Scientist: The target is an AbrB family transcriptional regulator from Desulfurococcaceae: MPATIEETVKVDQKGRITIPIAVRELFDIREGMYLLMIADKEAREIKLVPLPVAAKLAKLKLLVEDRTGVLAELTRFIAGYNVDIVSTKCVVLKREELGECEMIVDISKTGWADPSVIVGELRKLEPVKNVELVQLSV

The starting nanobody, numbered sequentially, is: DVQLQESGGGLVQAGGSLRLSCAASGSVSRFSRMGWWRQAPGKEREFVARIARDGDILLADSVKGRFTISIDSAENTLALQMNRLKPEDTAVYYCFAFRGDFYWGQGTQVTVSS

Colleague: Every structure, and every gain, loss or lack of effect, is computed rather than measured.

Scientist: Round 1 is R33->K + L58->I + L59->F. What happens?

Colleague: Binder R33 lies against target F77 and forms a salt bridge with E121. L58 touches target W112, V117 and E121, and L59's backbone hydrogen-bonds to W112. Predicted affinity is far lower, so the starting design remains the reference. No reliable pose emerges to show which mutation is responsible.

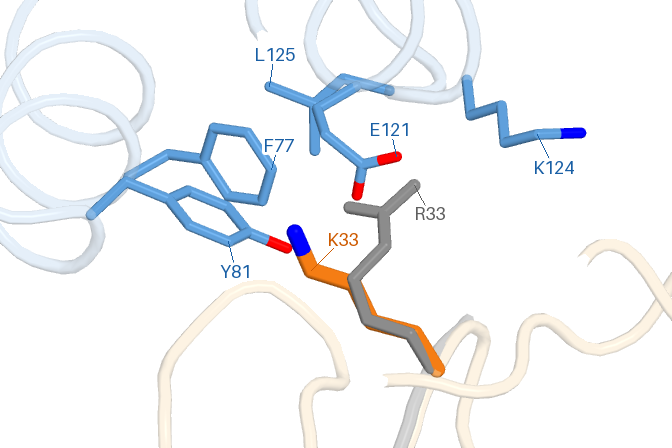
R33->K overlaid on the reference pose near target F77 and E121, with the old side chain gray, the new one orange and target residues blue. Here and below, any dashes link polar atoms that lie close in one sampled model; the text counts only contacts that most of the models share.

Scientist: What about S32->D + I57->T + R99->K in round 2?

Colleague: None of the old residues touches the target steadily. The combination is predicted to be beneficial and becomes the reference. The new residues make no steady contact either, and binder D61 stops resting on target W112, so the contacts don't explain the gain.

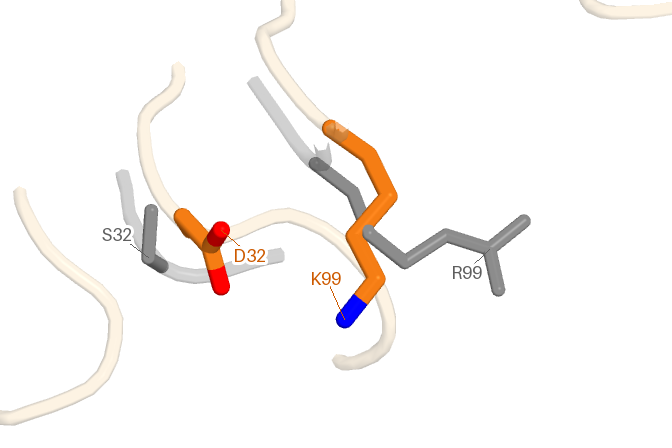
S32->D and R99->K, with no target residue near enough to draw.

Scientist: And round 3, D54->E + D56->N?

Colleague: In CDR2, D54 forms a salt bridge with target K124, which D56 only grazes. The pair is expected to reduce affinity and is dropped. E54 loses the bridge, N56 still grazes the lysine, and binder R50 now sits near its like charge. The shorter acid at 54 probably meets K124 better.

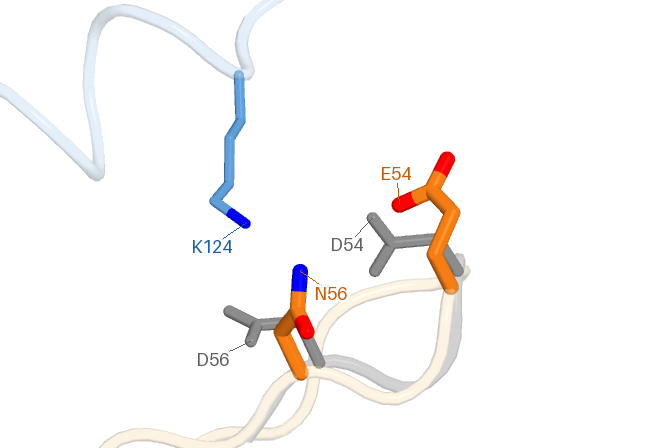
D54->E and D56->N beside target K124.

Scientist: How does round 4, D56->E + L58->F + L59->R, fare?

Colleague: D56 brushes target K124, L58 rests on target W112, V117 and E121, and L59 skims W112. The set is computed to be unfavorable. Salt bridges form from E56 to target K124 and from binder K99 to target E126, but F58 keeps only V117, and framework contacts with target G80, N82 and W112 disappear. Those losses may outweigh the new charge pairs.

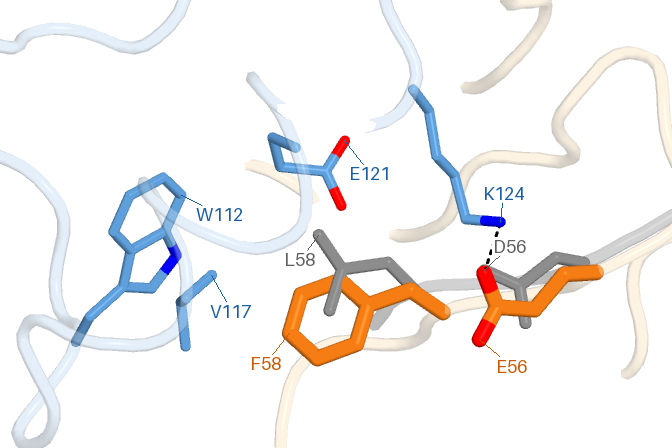
L58->F and D56->E with target W112, V117, E121 and K124.

Scientist: Round 5 brings R33->I + R50->N + D101->W. What do they replace?

Colleague: Both arginines pair with target E121, R33 also touches target F77, and D101 pairs with target R76. The variant is more likely to bind, by the model, and is the new reference. I33 nestles against target F77 and K124, N50 hydrogen-bonds to target Y81, E121 and K124, and W101 lies on R76. Binder D32 now reaches target L125 and E126, while some framework contacts go. Isoleucine plausibly suits the phenyl ring and the lysine's hydrocarbon stem, though this round alone cannot assign credit.

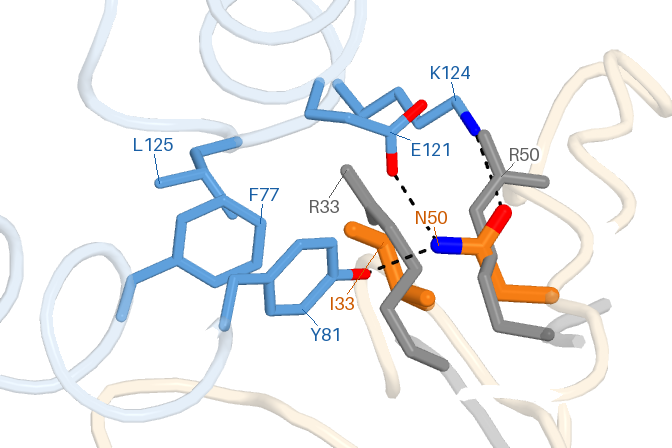
R33->I and R50->N among target F77, Y81, E121 and K124.

Scientist: What follows from N50->D + K99->L + F102->I in round 6?

Colleague: N50 has those hydrogen bonds, K99 now pairs with target E126, and F102 covers target F77, G80 and Y81. This is predicted to be strongly deleterious, and the binder has no dependable placement. An acid facing target E121, a lost salt bridge and a missing aromatic ring could all contribute.

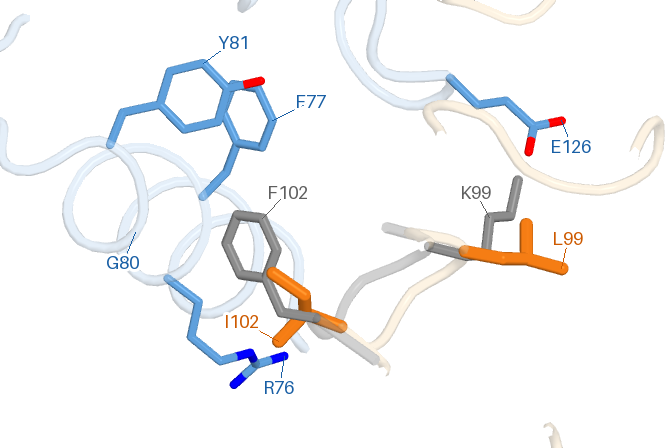
F102->I and K99->L overlaid on the reference pose near target F77, G80, Y81 and E126.

Scientist: Round 7 is I33->K + W101->F. How does it compare?

Colleague: I33 contacts target F77 and K124, and W101 contacts target R76. Predicted affinity is lower, so the reference stands. Both replacements keep those partners, and K33 adds a salt bridge to target E121, but binder N50 loses its hydrogen bond to K124. Although binder D54 and D56 gain contact with that lysine, a positive charge at 33 may be a poor neighbor for it.

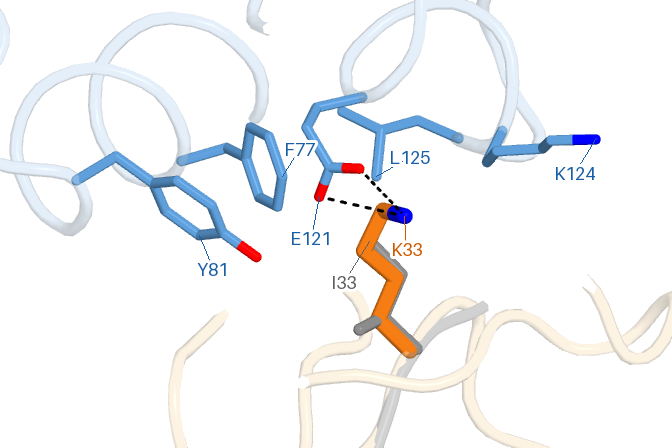
I33->K near target F77, E121 and K124.

Scientist: And D32->E + F98->V + K99->H, in round 8?

Colleague: D32 touches target L125 and E126, F98 sits on target F77 and L125, and K99 bridges to E126. By the model, this variant is much less likely to bind. Its pose is uncertain, but valine may be too small to cover the hydrophobic patch under F98.

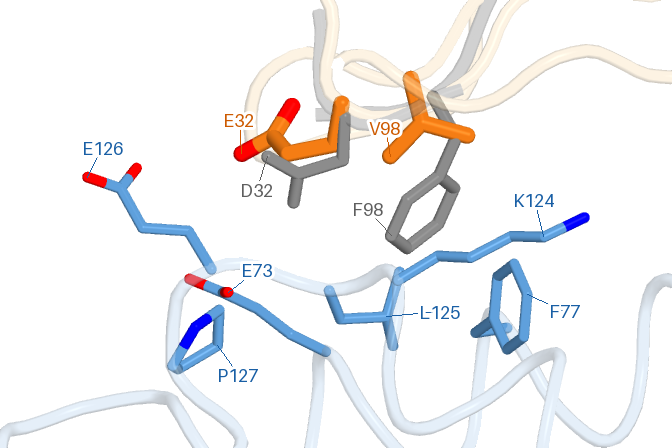
D32->E and F98->V overlaid on the reference pose near target F77, L125 and E126.

Scientist: What does round 9, A52->S + L58->D + F96->K, do?

Colleague: A52 meets target K124, L58 meets target V117 and E121, and F96 grazes target Y81. These mutations are expected to reduce affinity sharply, and no trustworthy pose results. All make nonpolar positions polar, and D58 could repel E121.

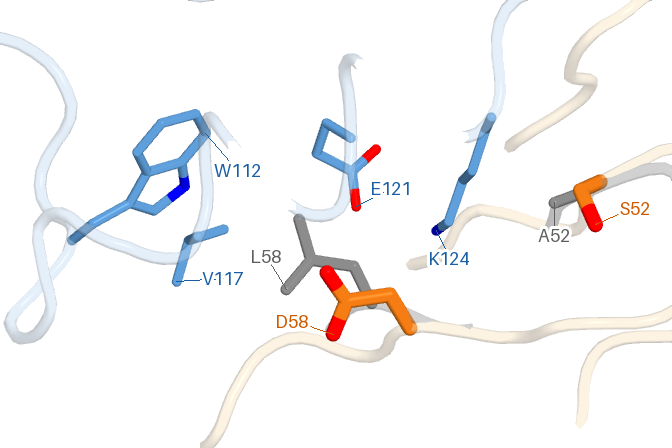
L58->D and A52->S with target V117, E121 and K124.

Scientist: Round 10 has T57->K + F98->Y + G100->Y. What is predicted?

Colleague: T57 lightly touches target K124, F98 covers target F77 and L125, and G100's backbone hydrogen-bonds to target R76. The result is computed to be highly unfavorable, with no settled binding mode. Extra bulk may distort CDR3, and a hydroxyl at 98 may fit poorly among nonpolar neighbors.

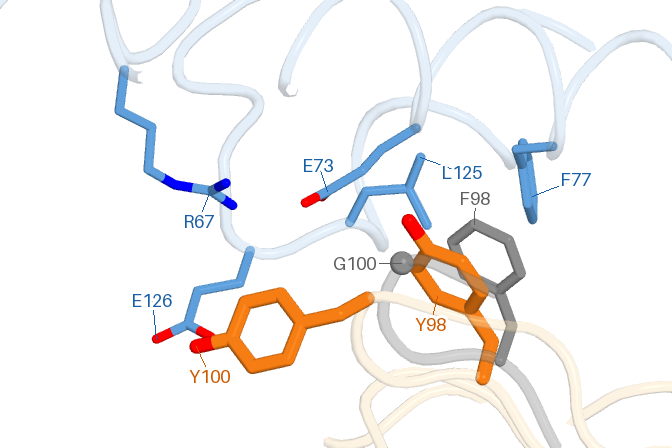
F98->Y and G100->Y overlaid on the reference pose near target E73, F77 and L125.

Scientist: How about round 11, L58->K + K99->N + F102->L?

Colleague: L58 lies on target V117 and E121, K99 pairs with target E126, and F102 spans target F77, G80 and Y81. Predicted affinity is much lower. The model cannot place this binder securely, but asparagine gives up the charge pair, and leucine may be a poor substitute for a flat ring.

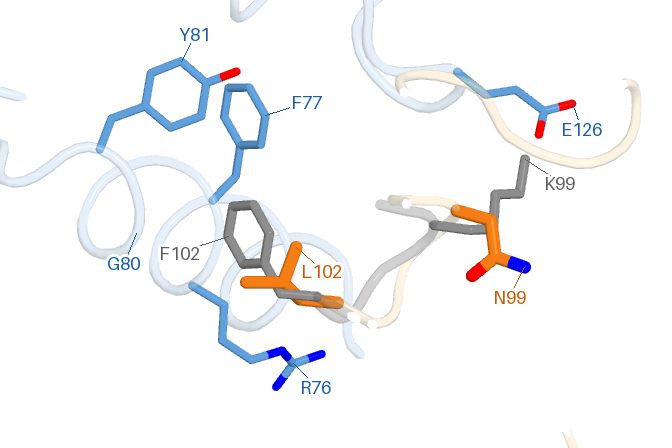
F102->L and K99->N overlaid on the reference pose near target F77, Y81 and E126.

Scientist: And A52->Y + K99->H + F102->L in round 12?

Colleague: A52 sits against target K124, with K99 and F102 placed as just described. The trio is predicted to be severely deleterious, again without a reliable pose. Tyrosine may crowd K124, although sharing F102->L and the loss of K99 with the previous round suggests a common cause.

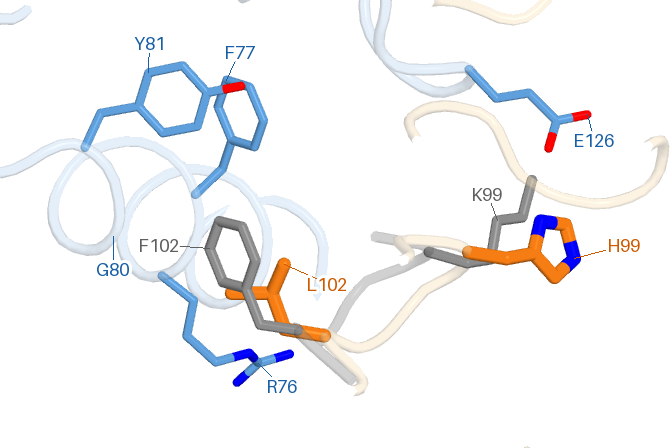
F102->L and K99->H overlaid on the reference pose near target F77, Y81 and E126.

Scientist: Round 13 is L58->Y + F98->R + F102->Q. What comes of it?

Colleague: L58 contacts target V117 and E121, while the two phenylalanines share target F77 and its surroundings. The model makes binding far less likely and offers no firm arrangement. Polar side chains at 98 and 102 probably match this largely hydrophobic surface poorly.

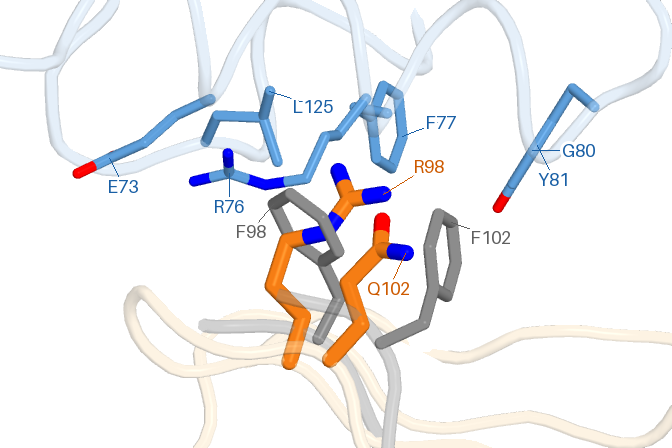
F98->R and F102->Q overlaid on the reference pose near target F77, Y81 and L125.

Scientist: What about N50->R + W101->D in round 14?

Colleague: N50 hydrogen-bonds to target Y81, E121 and K124, and W101 leans on target R76. Restoring these starting residues is expected to enhance affinity, and this becomes the reference. R50 regains its salt bridge with E121, and D101 with R76. Binder D54 and D56 both pair with K124, perhaps offsetting R50's nearby positive charge, while L58 leaves target V117. This design differs from the round 2 reference only by R33->I, which isolates that mutation as a predicted gain.

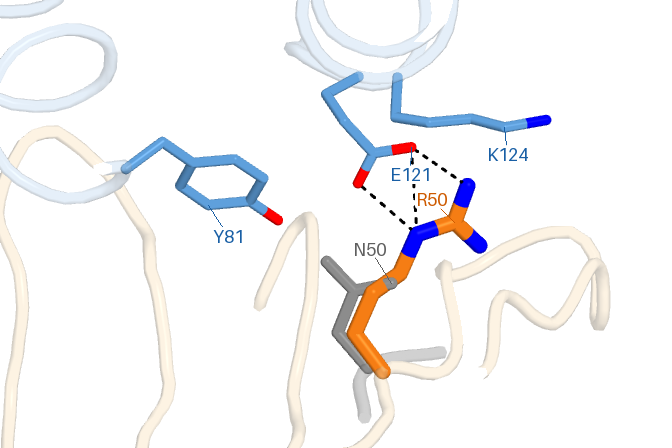
N50->R with target Y81, E121 and K124.

Scientist: How does round 15, F96->L + F98->W + F102->I, turn out?

Colleague: F96 has no steady contact, F98 touches target F77 and L125, and F102 touches target R76, F77, G80 and Y81. The set is computed to be very unfavorable and yields no convincing pose. Tryptophan may be too large at 98, and isoleucine again removes the ring at 102.

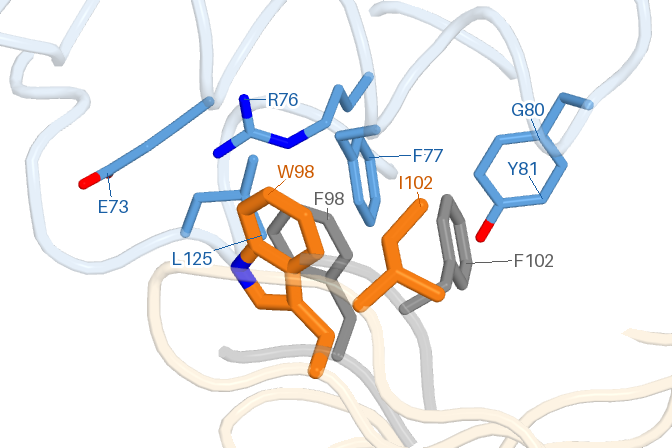
F98->W and F102->I near target R76, F77, Y81 and L125.

Scientist: And round 16, I33->V + D56->Y + F102->W?

Colleague: I33 rests on target F77 and K124, D56 pairs with that lysine, and F102 sits as before. Predicted affinity is far lower. V33 only skims the target, and Y56 loses the salt bridge. W102 still covers target F77, G80 and Y81 and adds hydrogen bonds to the target backbone, but binder D32 leaves target E126 and nears the like charge of target E73. Looser packing and poorer charge pairing probably outweigh the additions.

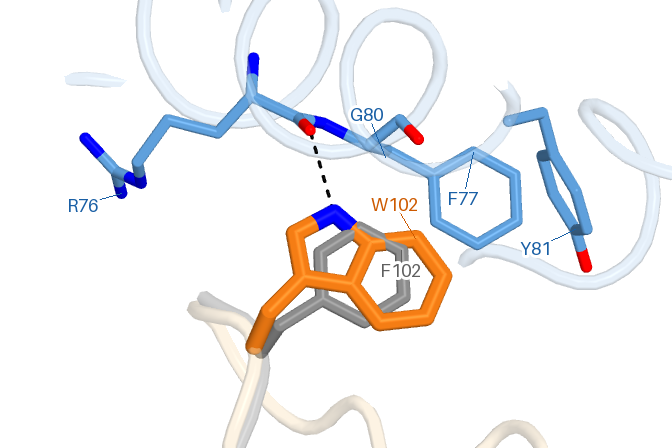
F102->W against target R76, F77, G80 and Y81.

Scientist: Which design is best overall?

Colleague: The one from round 14, carrying S32->D + R33->I + I57->T + R99->K. Its predicted affinity is far higher than the starting design's, with moderate confidence in the modelled interface: DVQLQESGGGLVQAGGSLRLSCAASGSVSRFDIMGWWRQAPGKEREFVARIARDGDTLLADSVKGRFTISIDSAENTLALQMNRLKPEDTAVYYCFAFKGDFYWGQGTQVTVSS

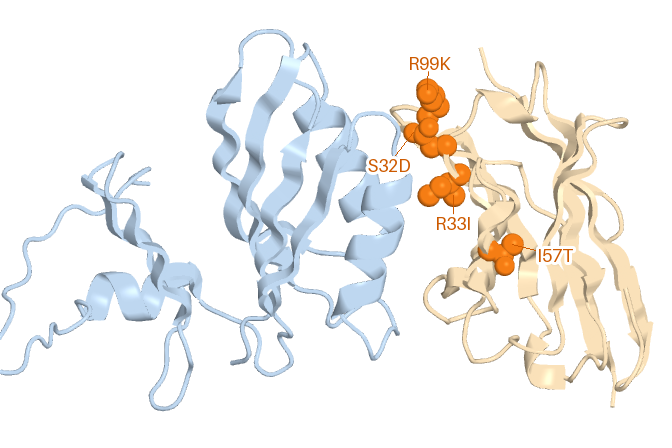
The final complex, target pale blue and binder pale orange, with side chains that differ from the start as orange spheres.

Scientist: What does this target want from a binder?

Colleague: The predictions favor a hydrophobic center around target F77: isoleucine at binder position 33, and phenylalanines at 98 and 102 that also reach target L125 and Y81, respectively. Around it they favor complementary charges, with binder R50 facing target E121, binder D54 and D56 facing target K124, and binder D101 facing target R76. The best design also has D32 hydrogen-bonded to the backbone of target E126, and keeps the small A52 and G100, along with L58 and K99.

They disfavor a positive charge at 33, and every tested combination that replaces L58, F98 or F102, even with another hydrophobic residue. Those replacements always come with other mutations, so their individual costs remain uncertain.